Design review of a nanobody against Anaplasma thioredoxin

The target was thioredoxin from Anaplasma, possibly a single domain of the protein: MAHVTEIGDSDFADKVERKSGIVVVDFWAPWCGPCVAFAPQLDKIAERYSGKIDVYKLNVQDHQETPIKFGVSAVPTLIVFKNGVESARIVGVNLQQLLSAIDGAIGSQN

The starting nanobody, numbered sequentially along its chain: QVQLVESGGGLVQAGDSLRLACAASGITSSIDSMGWFRQAPGKEREYIARIRRSDGSTYYADSVKGRYTISRDNAKNTAYLQMNSLKPEDTANYYCAALTVTRGVGVTFYKQYWGQGTQVTVSS

In silico complex, binder last:
């Protein structure tokens, strides 16, 4: 059972911005009902795309610098990064839009 | 909009106590929590304490756990930080923070506010 790894302001650059390949970051908070309800789906996505993407989550309650840098003011916000650069952004729960963004990022690598 | 004004900072000696206050004004009905950050010169800002409006639940950073107590007066929209057993390492500018939360469909909007800070200096 895959659980999505938490990251924060101190390791975001290493795990996401300086990482080649595809990284999905879920900006979430414990007071966000939709975020909590979406977590099992994100776990399934991480498992489904194992070996093809990395998936992290960042708690905006505990880490304020990164959400400010990327202009995140609503949760959940999922950002798809390709080679350290934002490729897509999904504001709010939208599984189909997220899967399309991930598949699109994978396809555009080659 | 939310405005935050900190007070209670100053110069104290190691081992002393100090109580900070933060008064919130403006559109305060959407405040979900209030808390405190601190920043020493040349160091990163540290989130040290938080108290939630709805249930009074608290968070404390390990660096202050057991020495600091956060509380609030809901009627006055004011949060307090009681700082005991102060050390020179606690010297910093202390910023009050407030988090507002507005629910949408499948999404939650939030905004972090903070004040201009109040200086706490602990001499040995």
């Amino acid at each position: 059972m895959a659980h999505v790894t938490e990251i924060g302001d101190s390791d975001f650059a290493d795990k996401v911005e300086r990482k080649s390949g595809i990284v999905v970051v879920d900006f979430w908070a414990p007071w966000c009902g939709p975020c909590v309800a979406f977590a099992p789906q994100l776990d399934k996505i991480a498992e489904r795309y194992s070996g093809k993407i990395d998936v992290y989550k960042l708690n905006v309650q505990d880490h304020q610098e990164t959400p400010i840098k990327f202009g995140v003011s609503a949760v959940p916000t999922l950002i798809v990064f390709k080679n350290g650069v934002e490729s897509a952004r999904i504001v709010g729960v939208n599984l189909q839009q997220l899967l399309s963004a991930i598949d699109g990022a994978i396809g555009s690598q080659n | 909009q939310v405005q935050l004004v900190e007070s209670g900072g100053g110069l104290v000696q190691a081992g002393d106590s100090l109580r900070l206050a933060c008064a919130a004004s403006g559109i305060t009905s959407s405040i979900d929590s209030m808390g405190w950050f601190r920043q020493a010169p040349g160091k990163e800002r540290e989130y040290i304490a938080r108290i939630r409006r709805s249930d009074g639940s608290t968070y404390y950073a390990d660096s202050v756990k057991g020495r600091y107590t956060i509380s609030r007066d809901n009627a006055k929209n004011t949060a307090y930080l009681q700082m005991n057993s102060l050390k020179p390492e606690d010297t910093a500018n202390y910023y009050c923070a407030a988090l507002t939360v507005t629910r949408g469909v499948g999404v939650t909007f939030y905004k972090q506010y903070w004040g201009q800070g109040t200086q706490v200096t602990v001499s040995s």

Nothing was measured in a lab, so every structure and outcome here is a computed prediction.

The first round made R52Y in CDR2 and L99G, V107I and Y110H in CDR3. Arg52 had grazed target Trp31, Leu99 had rested against it, and Val107 had met target Gly92. Tyr110 had lain among target Trp31, Val60, Ser73, Ala74 and Val75, hydrogen bonding to the backbone at Val72 and Ser73. What followed for predicted binding was severe impairment. The variant could not be placed reliably. Removing the leucine side chain and putting a smaller, polar ring at 110 may have stripped too much nonpolar contact.

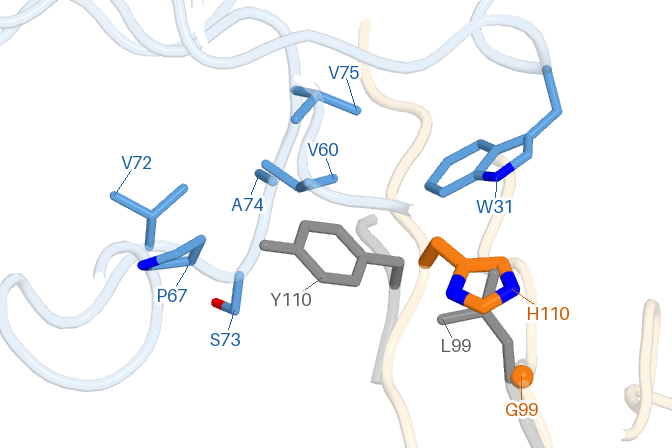
Y110H and L99G are overlaid on the starting pose near target Trp31, Val60 and Val75, with old side chains gray, new ones orange and target residues blue. Each close-up shows one of several predicted models, with close polar atoms joined by dashes; some don't hold up in repeat predictions, and the text doesn't count them.

Round two, again from the start, made R52N, G106S and V107T. Besides the contacts of Arg52 and Val107, this involved a backbone hydrogen bond from CDR3 Gly106 to target Val93. The variant showed reduced predicted binding. Asn52 brushed target Gln61, Ser106 kept the backbone bond, and Thr107 traded Gly92 for a hydrogen bond to the target Val75 backbone. A polar group may suit that nonpolar patch poorly.

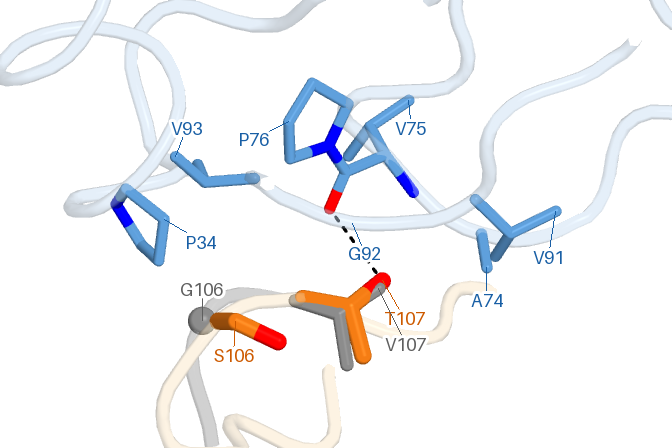
V107T and G106S are shown near target Val75, Gly92 and Val93.

Round three combined V101I, G106M and Y110S in CDR3, where Val101 had touched target Trp31, Gly106 had bonded to Val93 and Tyr110 had made the broadest contact. After these changes, predicted affinity fell far below the running best. No dependable pose emerged, plausibly because serine could not fill the space left by the ring.

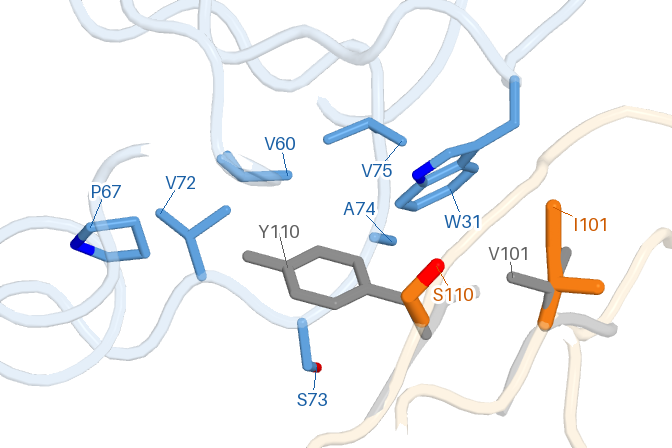
Y110S and V101I are overlaid on the starting pose near target Trp31, Val60 and Val75.

Round four paired R52Y, at the edge of target Trp31, with Y110I at that broad contact. The computed outcome was a less stable complex. Tyr52 met target Gln61 and hydrogen bonded to Asp62, but Ile110 lost target Ala74 and the bond to Val72. Binder Leu99 and Gly106 also let go, though Asp32 gained contacts. A branched side chain seemed an incomplete substitute for a ring.

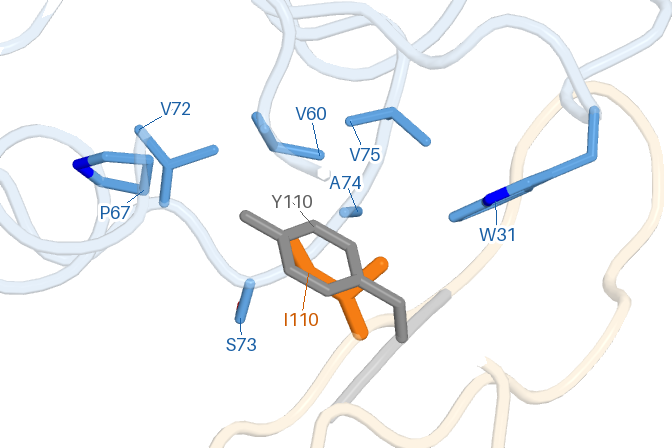
Y110I is shown among target Trp31, Val60, Ser73 and Val75.

Round five made R50K, T108N and Y110F, the last removing only the tyrosine's hydroxyl. CDR2 Arg50 had touched target Gln61 and formed a salt bridge with Asp62. CDR3 Thr108 had touched target Trp31 and Cys32 and bonded backbone to backbone with Val75. The prediction was probable impairment. Lys50 lost the salt bridge and Asn108 lost Cys32, while Phe110 kept the ring's packing without the Val72 bond. The losses at 50 and 108 were the likelier causes.

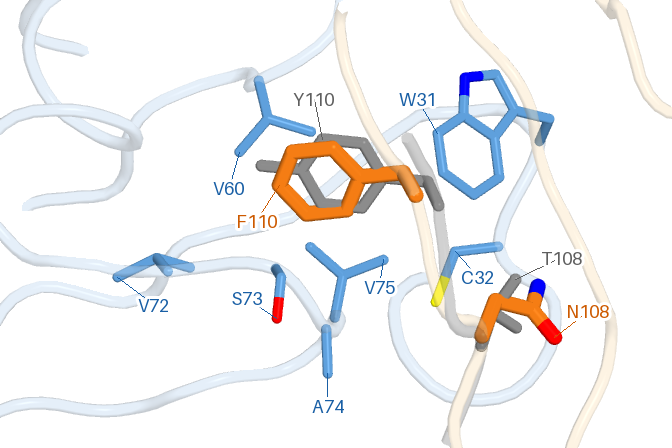
Y110F and T108N are shown with target Trp31, Cys32 and Val72 to Val75.

Round six made D32T in CDR1 with V101F, R103K and T108A in CDR3. Asp32 and Arg103 had skimmed target Trp31, while Val101 and Thr108 had sat against it. Predicted binding was heavily impaired. Phe101 still met Trp31, but Lys103 held no steady contact, Ala108 lost target Cys32, and binder Gly106 lost its backbone bond. Despite new contacts from binder Val107 and Gln112, the loop may have been seated less well.

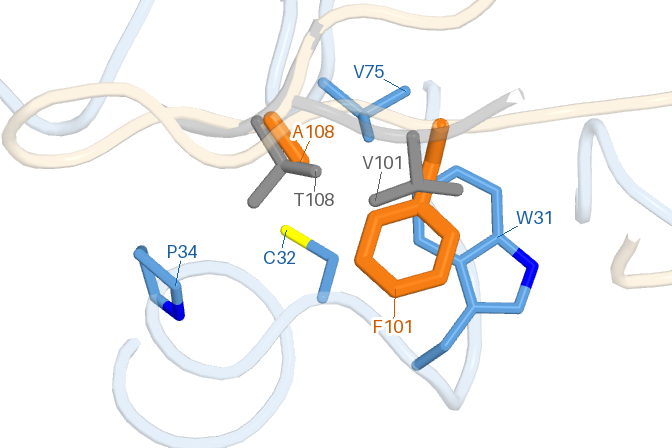
T108A and V101F are shown near target Trp31, Cys32 and Val75.

Round seven made R52E and G106N, replacing a light touch on target Trp31 and the glycine bonded to Val93. This variant showed greatly reduced predicted binding. Its placement was uncertain, and the modest original contacts did not explain so large a drop.

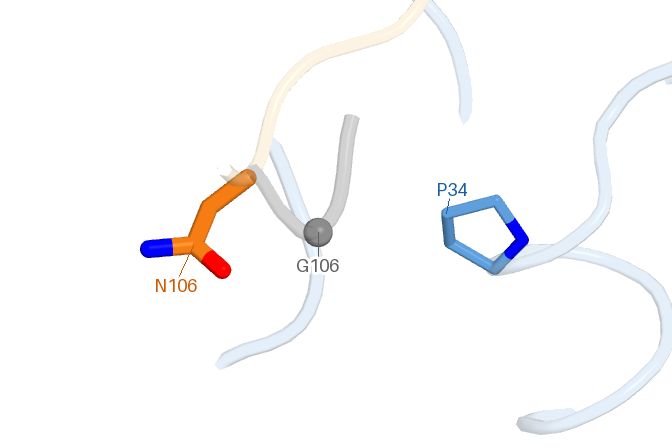
G106N is overlaid on the starting pose near target Pro34.

Round eight made V107R and T108S, where valine had met target Gly92 and threonine had met Trp31, Cys32 and Val75. The binder was expected to lose affinity relative to the running best, still the starting design. Arg107 stayed against Gly92, and Ser108 kept its backbone bond but lost Cys32. A charge beside nonpolar surface, or the missing threonine methyl, could have been responsible.

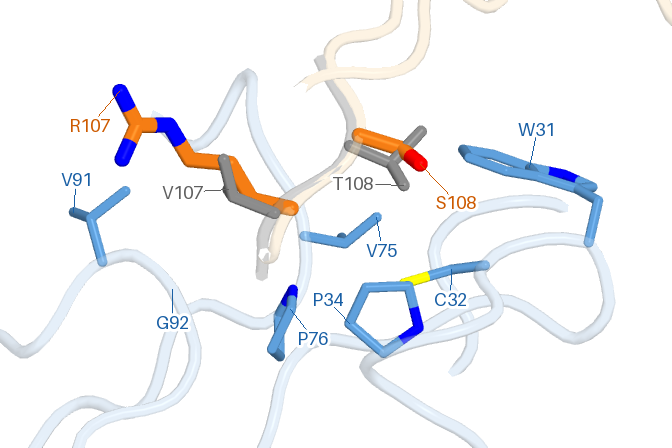
T108S and V107R are shown near target Trp31, Cys32, Val75 and Gly92.

Round nine made G106T and Y110F, at residues that had hydrogen bonded to target Val93 and Val72 respectively. The computed outcome was a more stable complex, and this became the running best. Both bonds disappeared. Thr106 only brushed target Pro34 and Pro76, while Phe110 kept its Ser73 backbone bond and added contact with target Pro67 and Val72. Binder Asp32 also hydrogen bonded to Trp31. The largely nonpolar site may prefer a ring without a hydroxyl, although Phe110 had also appeared in the weaker round five variant.

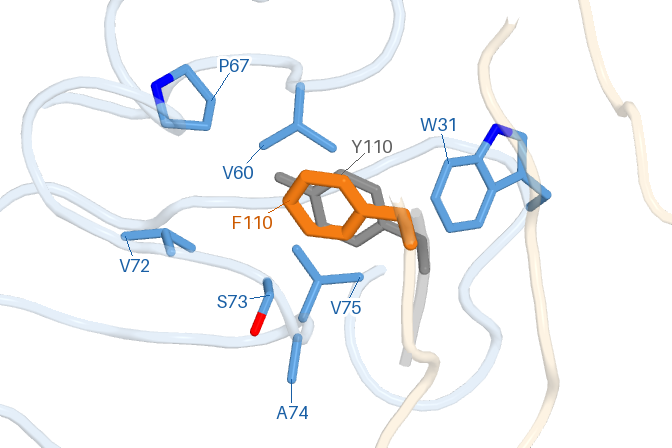
Y110F is shown among target Trp31, Val60, Pro67 and Val72 to Val75.

Round ten applied V101P, F110Y and Q112Y to that design. Val101 had touched target Trp31, Phe110 had reached Pro67, and CDR3 Gln112 had contacted Gln64 and Ile68, hydrogen bonding to the former. The prediction was probable, severe impairment. Tyr110 regained the Val72 bond but lost Pro67, Tyr112 lost Ile68, and framework Arg45 lost its salt bridge to target Glu65. Pro101 still met Trp31, but its rigid backbone may have shifted the loop.

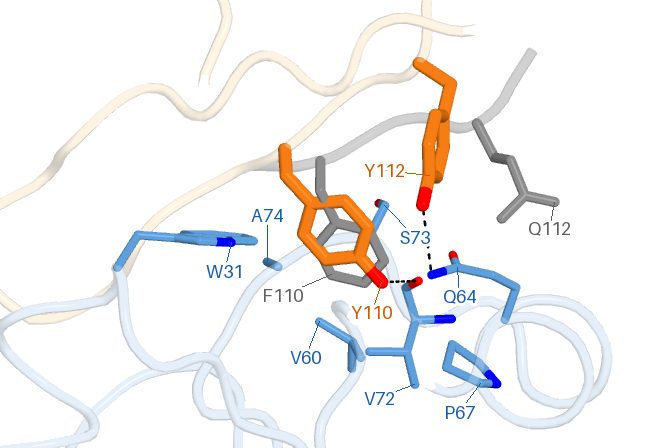
F110Y and Q112Y are shown near target Val60, Gln64, Pro67 and Val72.

Round eleven made R52K, L99F and T108S. In the running best, Arg52 had lain against target Gln61, Leu99 had lightly touched Trp31, Val60, Gln61 and Gln64, and Thr108 had held Trp31 and Val75. A steep decline in predicted binding followed. Phe99 pressed closer to the leucine's neighbours and Ser108 kept its contacts, but Lys52 loosened, and binder Asp32 and framework Tyr47 lost hydrogen bonds. The larger ring may have pushed nearby residues out of position.

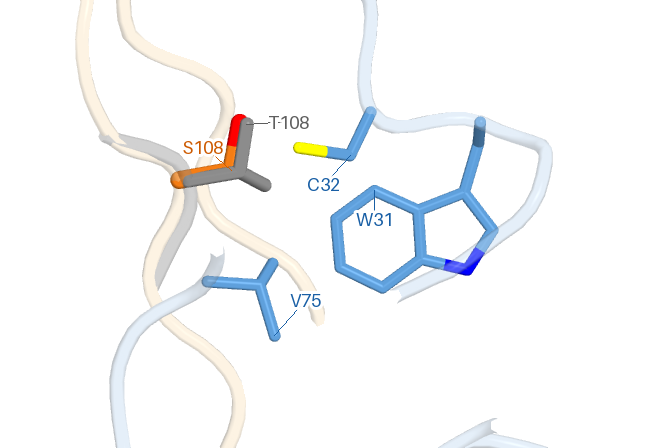
T108S is shown with target Trp31, Cys32 and Val75.

Round twelve made D32Y, V105A and Q112Y. Asp32 had hydrogen bonded to target Trp31, CDR3 Val105 had made no lasting contact, and Gln112 had met Gln64 and Ile68. The variant showed improved predicted binding and became the running best. Tyr32 and binder Leu99 settled against Trp31, while Ala105 stayed clear of the target. Tyr112 kept both neighbours and hydrogen bonded to the target Val60 backbone, which it had not done in round ten. Added aromatic packing plausibly outweighed the loss of Arg45's salt bridge.

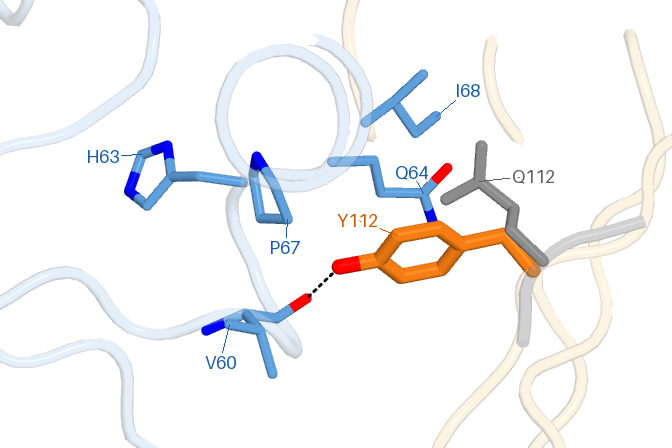
Q112Y is shown near target Val60, Gln64 and Ile68.

Round thirteen made R52D and S54G in CDR2 with V101I and F109H in CDR3. Neither Arg52 nor Ser54 had steadily touched the target in the running best, whereas Val101 had met Trp31 and Phe109 had met Ala74. Predicted affinity rose, and these changes were carried forward. Ile101 and His109 kept the same partners, Asp52 grazed target Gln61, Gly54 remained out of contact, and binder Val107 gained target Val75. These small shifts did not reveal which change helped.

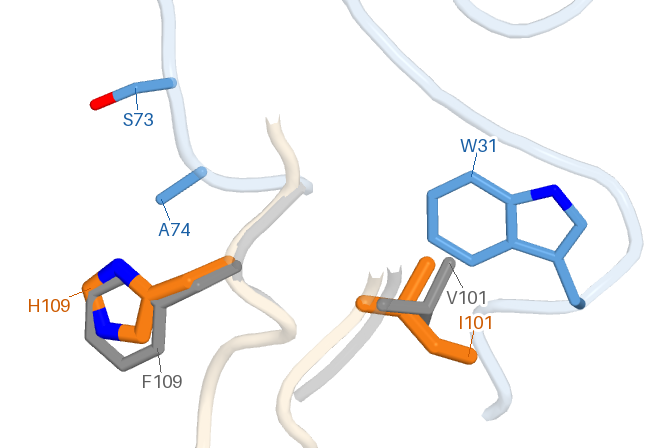
F109H and V101I are shown with target Trp31, Ser73 and Ala74.

Round fourteen made L99F, V107I and Y112E. Leu99 had touched target Trp31 and Gln61, Val107 had covered Ala74, Val75 and Val91, and Tyr112 had engaged Val60, Gln64 and Ile68. The computed outcome was a much less stable complex. Phe99 added Val60, but Ile107 retained only Val91 and Glu112 only Gln64. Lost nonpolar packing at 107 and 112 probably contributed, and extra bulk at 99 again failed to compensate.

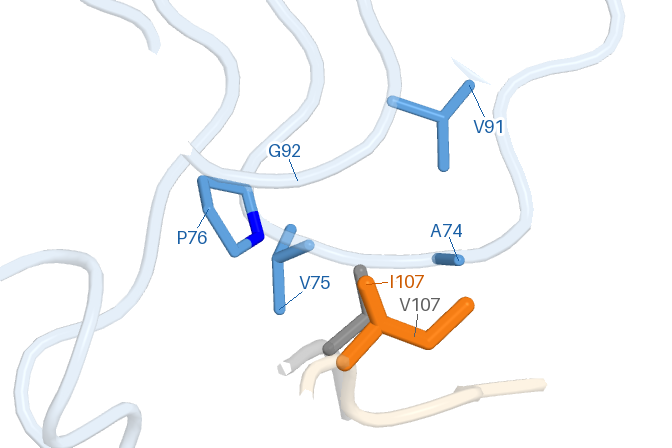
V107I is shown near target Ala74, Val75 and Val91.

Round fifteen made R103E, H109Y and F110G. Arg103 had hydrogen bonded to the target Trp31 backbone, His109 had touched Ala74, and Phe110 had filled the site between Trp31, Pro67 and Val75. The prediction was a probable, large loss of binding. Tyr109 kept Ala74, but Glu103 disengaged, Gly110 kept only the Ser73 backbone bond, and binder Arg50 lost its salt bridge. Backbone pairing apparently could not make up for the missing ring.

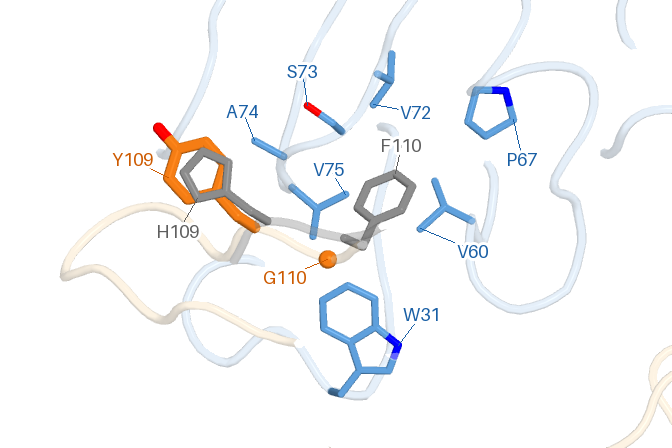
F110G and H109Y are shown with target Trp31, Val60, Pro67 and Ala74.

Round sixteen made R50E, F110I and Y112G, replacing the salt bridge partner of target Asp62 and the rings that had touched Val60, Pro67 and Ile68. Predicted binding suffered badly. No credible pose was found. Glutamate would be expected to repel Asp62, and both aromatic contacts had been removed as well.

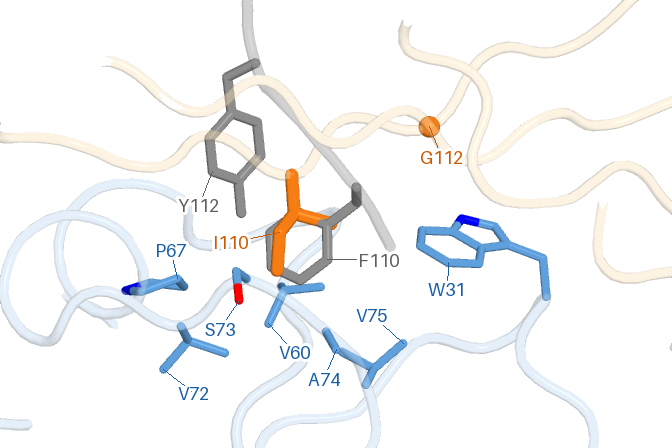
F110I and Y112G are overlaid on the running best's pose near target Trp31, Val60 and Pro67.

Round seventeen made L99K, R103Q and Y112S. Leu99 had met target Trp31 and Gln61, Arg103 had bonded to the Trp31 backbone, and Tyr112 had held Val60, Gln64 and Ile68. The variant showed sharply reduced predicted binding. Gln103 preserved its bond, and Lys99 exchanged packing for hydrogen bonds to Val60 and Gln64. Ser112 lost steady contact, and binder Val107 and Phe110 each lost some packing. New polar bonds seemed poor repayment for the nonpolar contact given up.

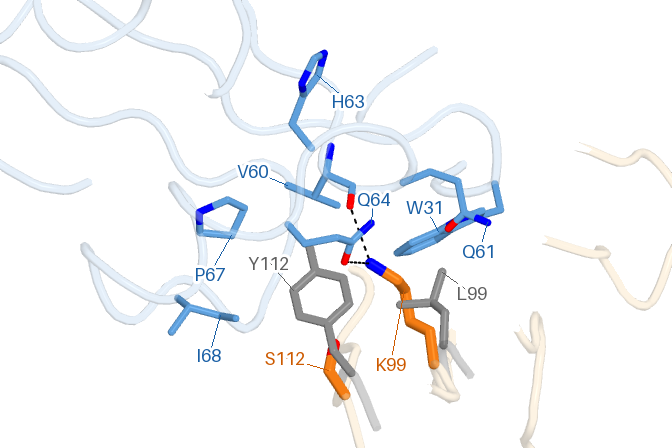
L99K and Y112S are shown near target Trp31, Val60, Gln64 and Ile68.

The best design overall came from round thirteen and carried D32Y, R52D, S54G, V101I, V105A, G106T, F109H, Y110F and Q112Y. It was predicted to bind far better than the start, with a confidently modelled interface.

Its sequence was: QVQLVESGGGLVQAGDSLRLACAASGITSSIYSMGWFRQAPGKEREYIARIDRGDGSTYYADSVKGRYTISRDNAKNTAYLQMNSLKPEDTANYYCAALTITRGATVTHFKYYWGQGTQVTVSS

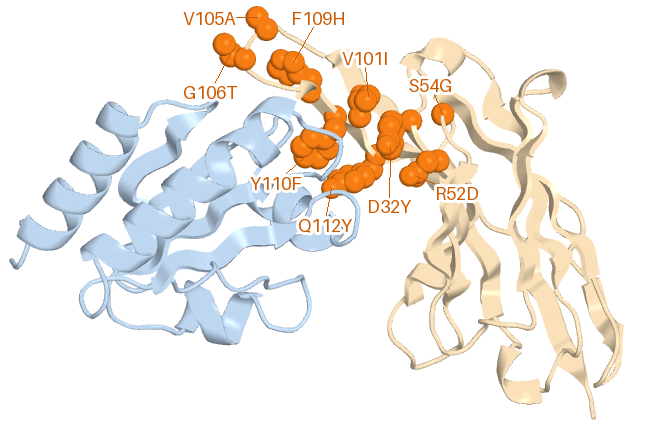
The final complex is shown with the target pale blue, the binder pale orange and side chains that differ from the start as orange spheres.

Since no change was tested alone, the lessons for individual positions are inferences. The predictions favor a binder whose CDR3 pairs its backbone with target Val75 and Ser73 through positions 108 and 110, and sets an aromatic ring, preferably phenylalanine, at 110 among target Trp31, Val60, Pro67 and Val72 to Val75. They favor surrounding target Trp31 with binder Tyr32, Leu99, Ile101 and Thr108, with Arg103 bonded to its backbone. Valine suited binder position 107, against target Ala74, Val75 and Val91, and tyrosine suited 112, where it reached target Val60, Gln64 and Ile68. Framework Phe37 also met Gln64, and Arg50 supplied the positive charge opposite target Asp62.

The bonds to target Val93 and Glu65 appeared dispensable. The predictions argue against small or non-aromatic residues at 110, small or acidic ones at 112, and replacing Arg50, Leu99, Val107 or Thr108, since every variant that altered one of these was computed to bind worse.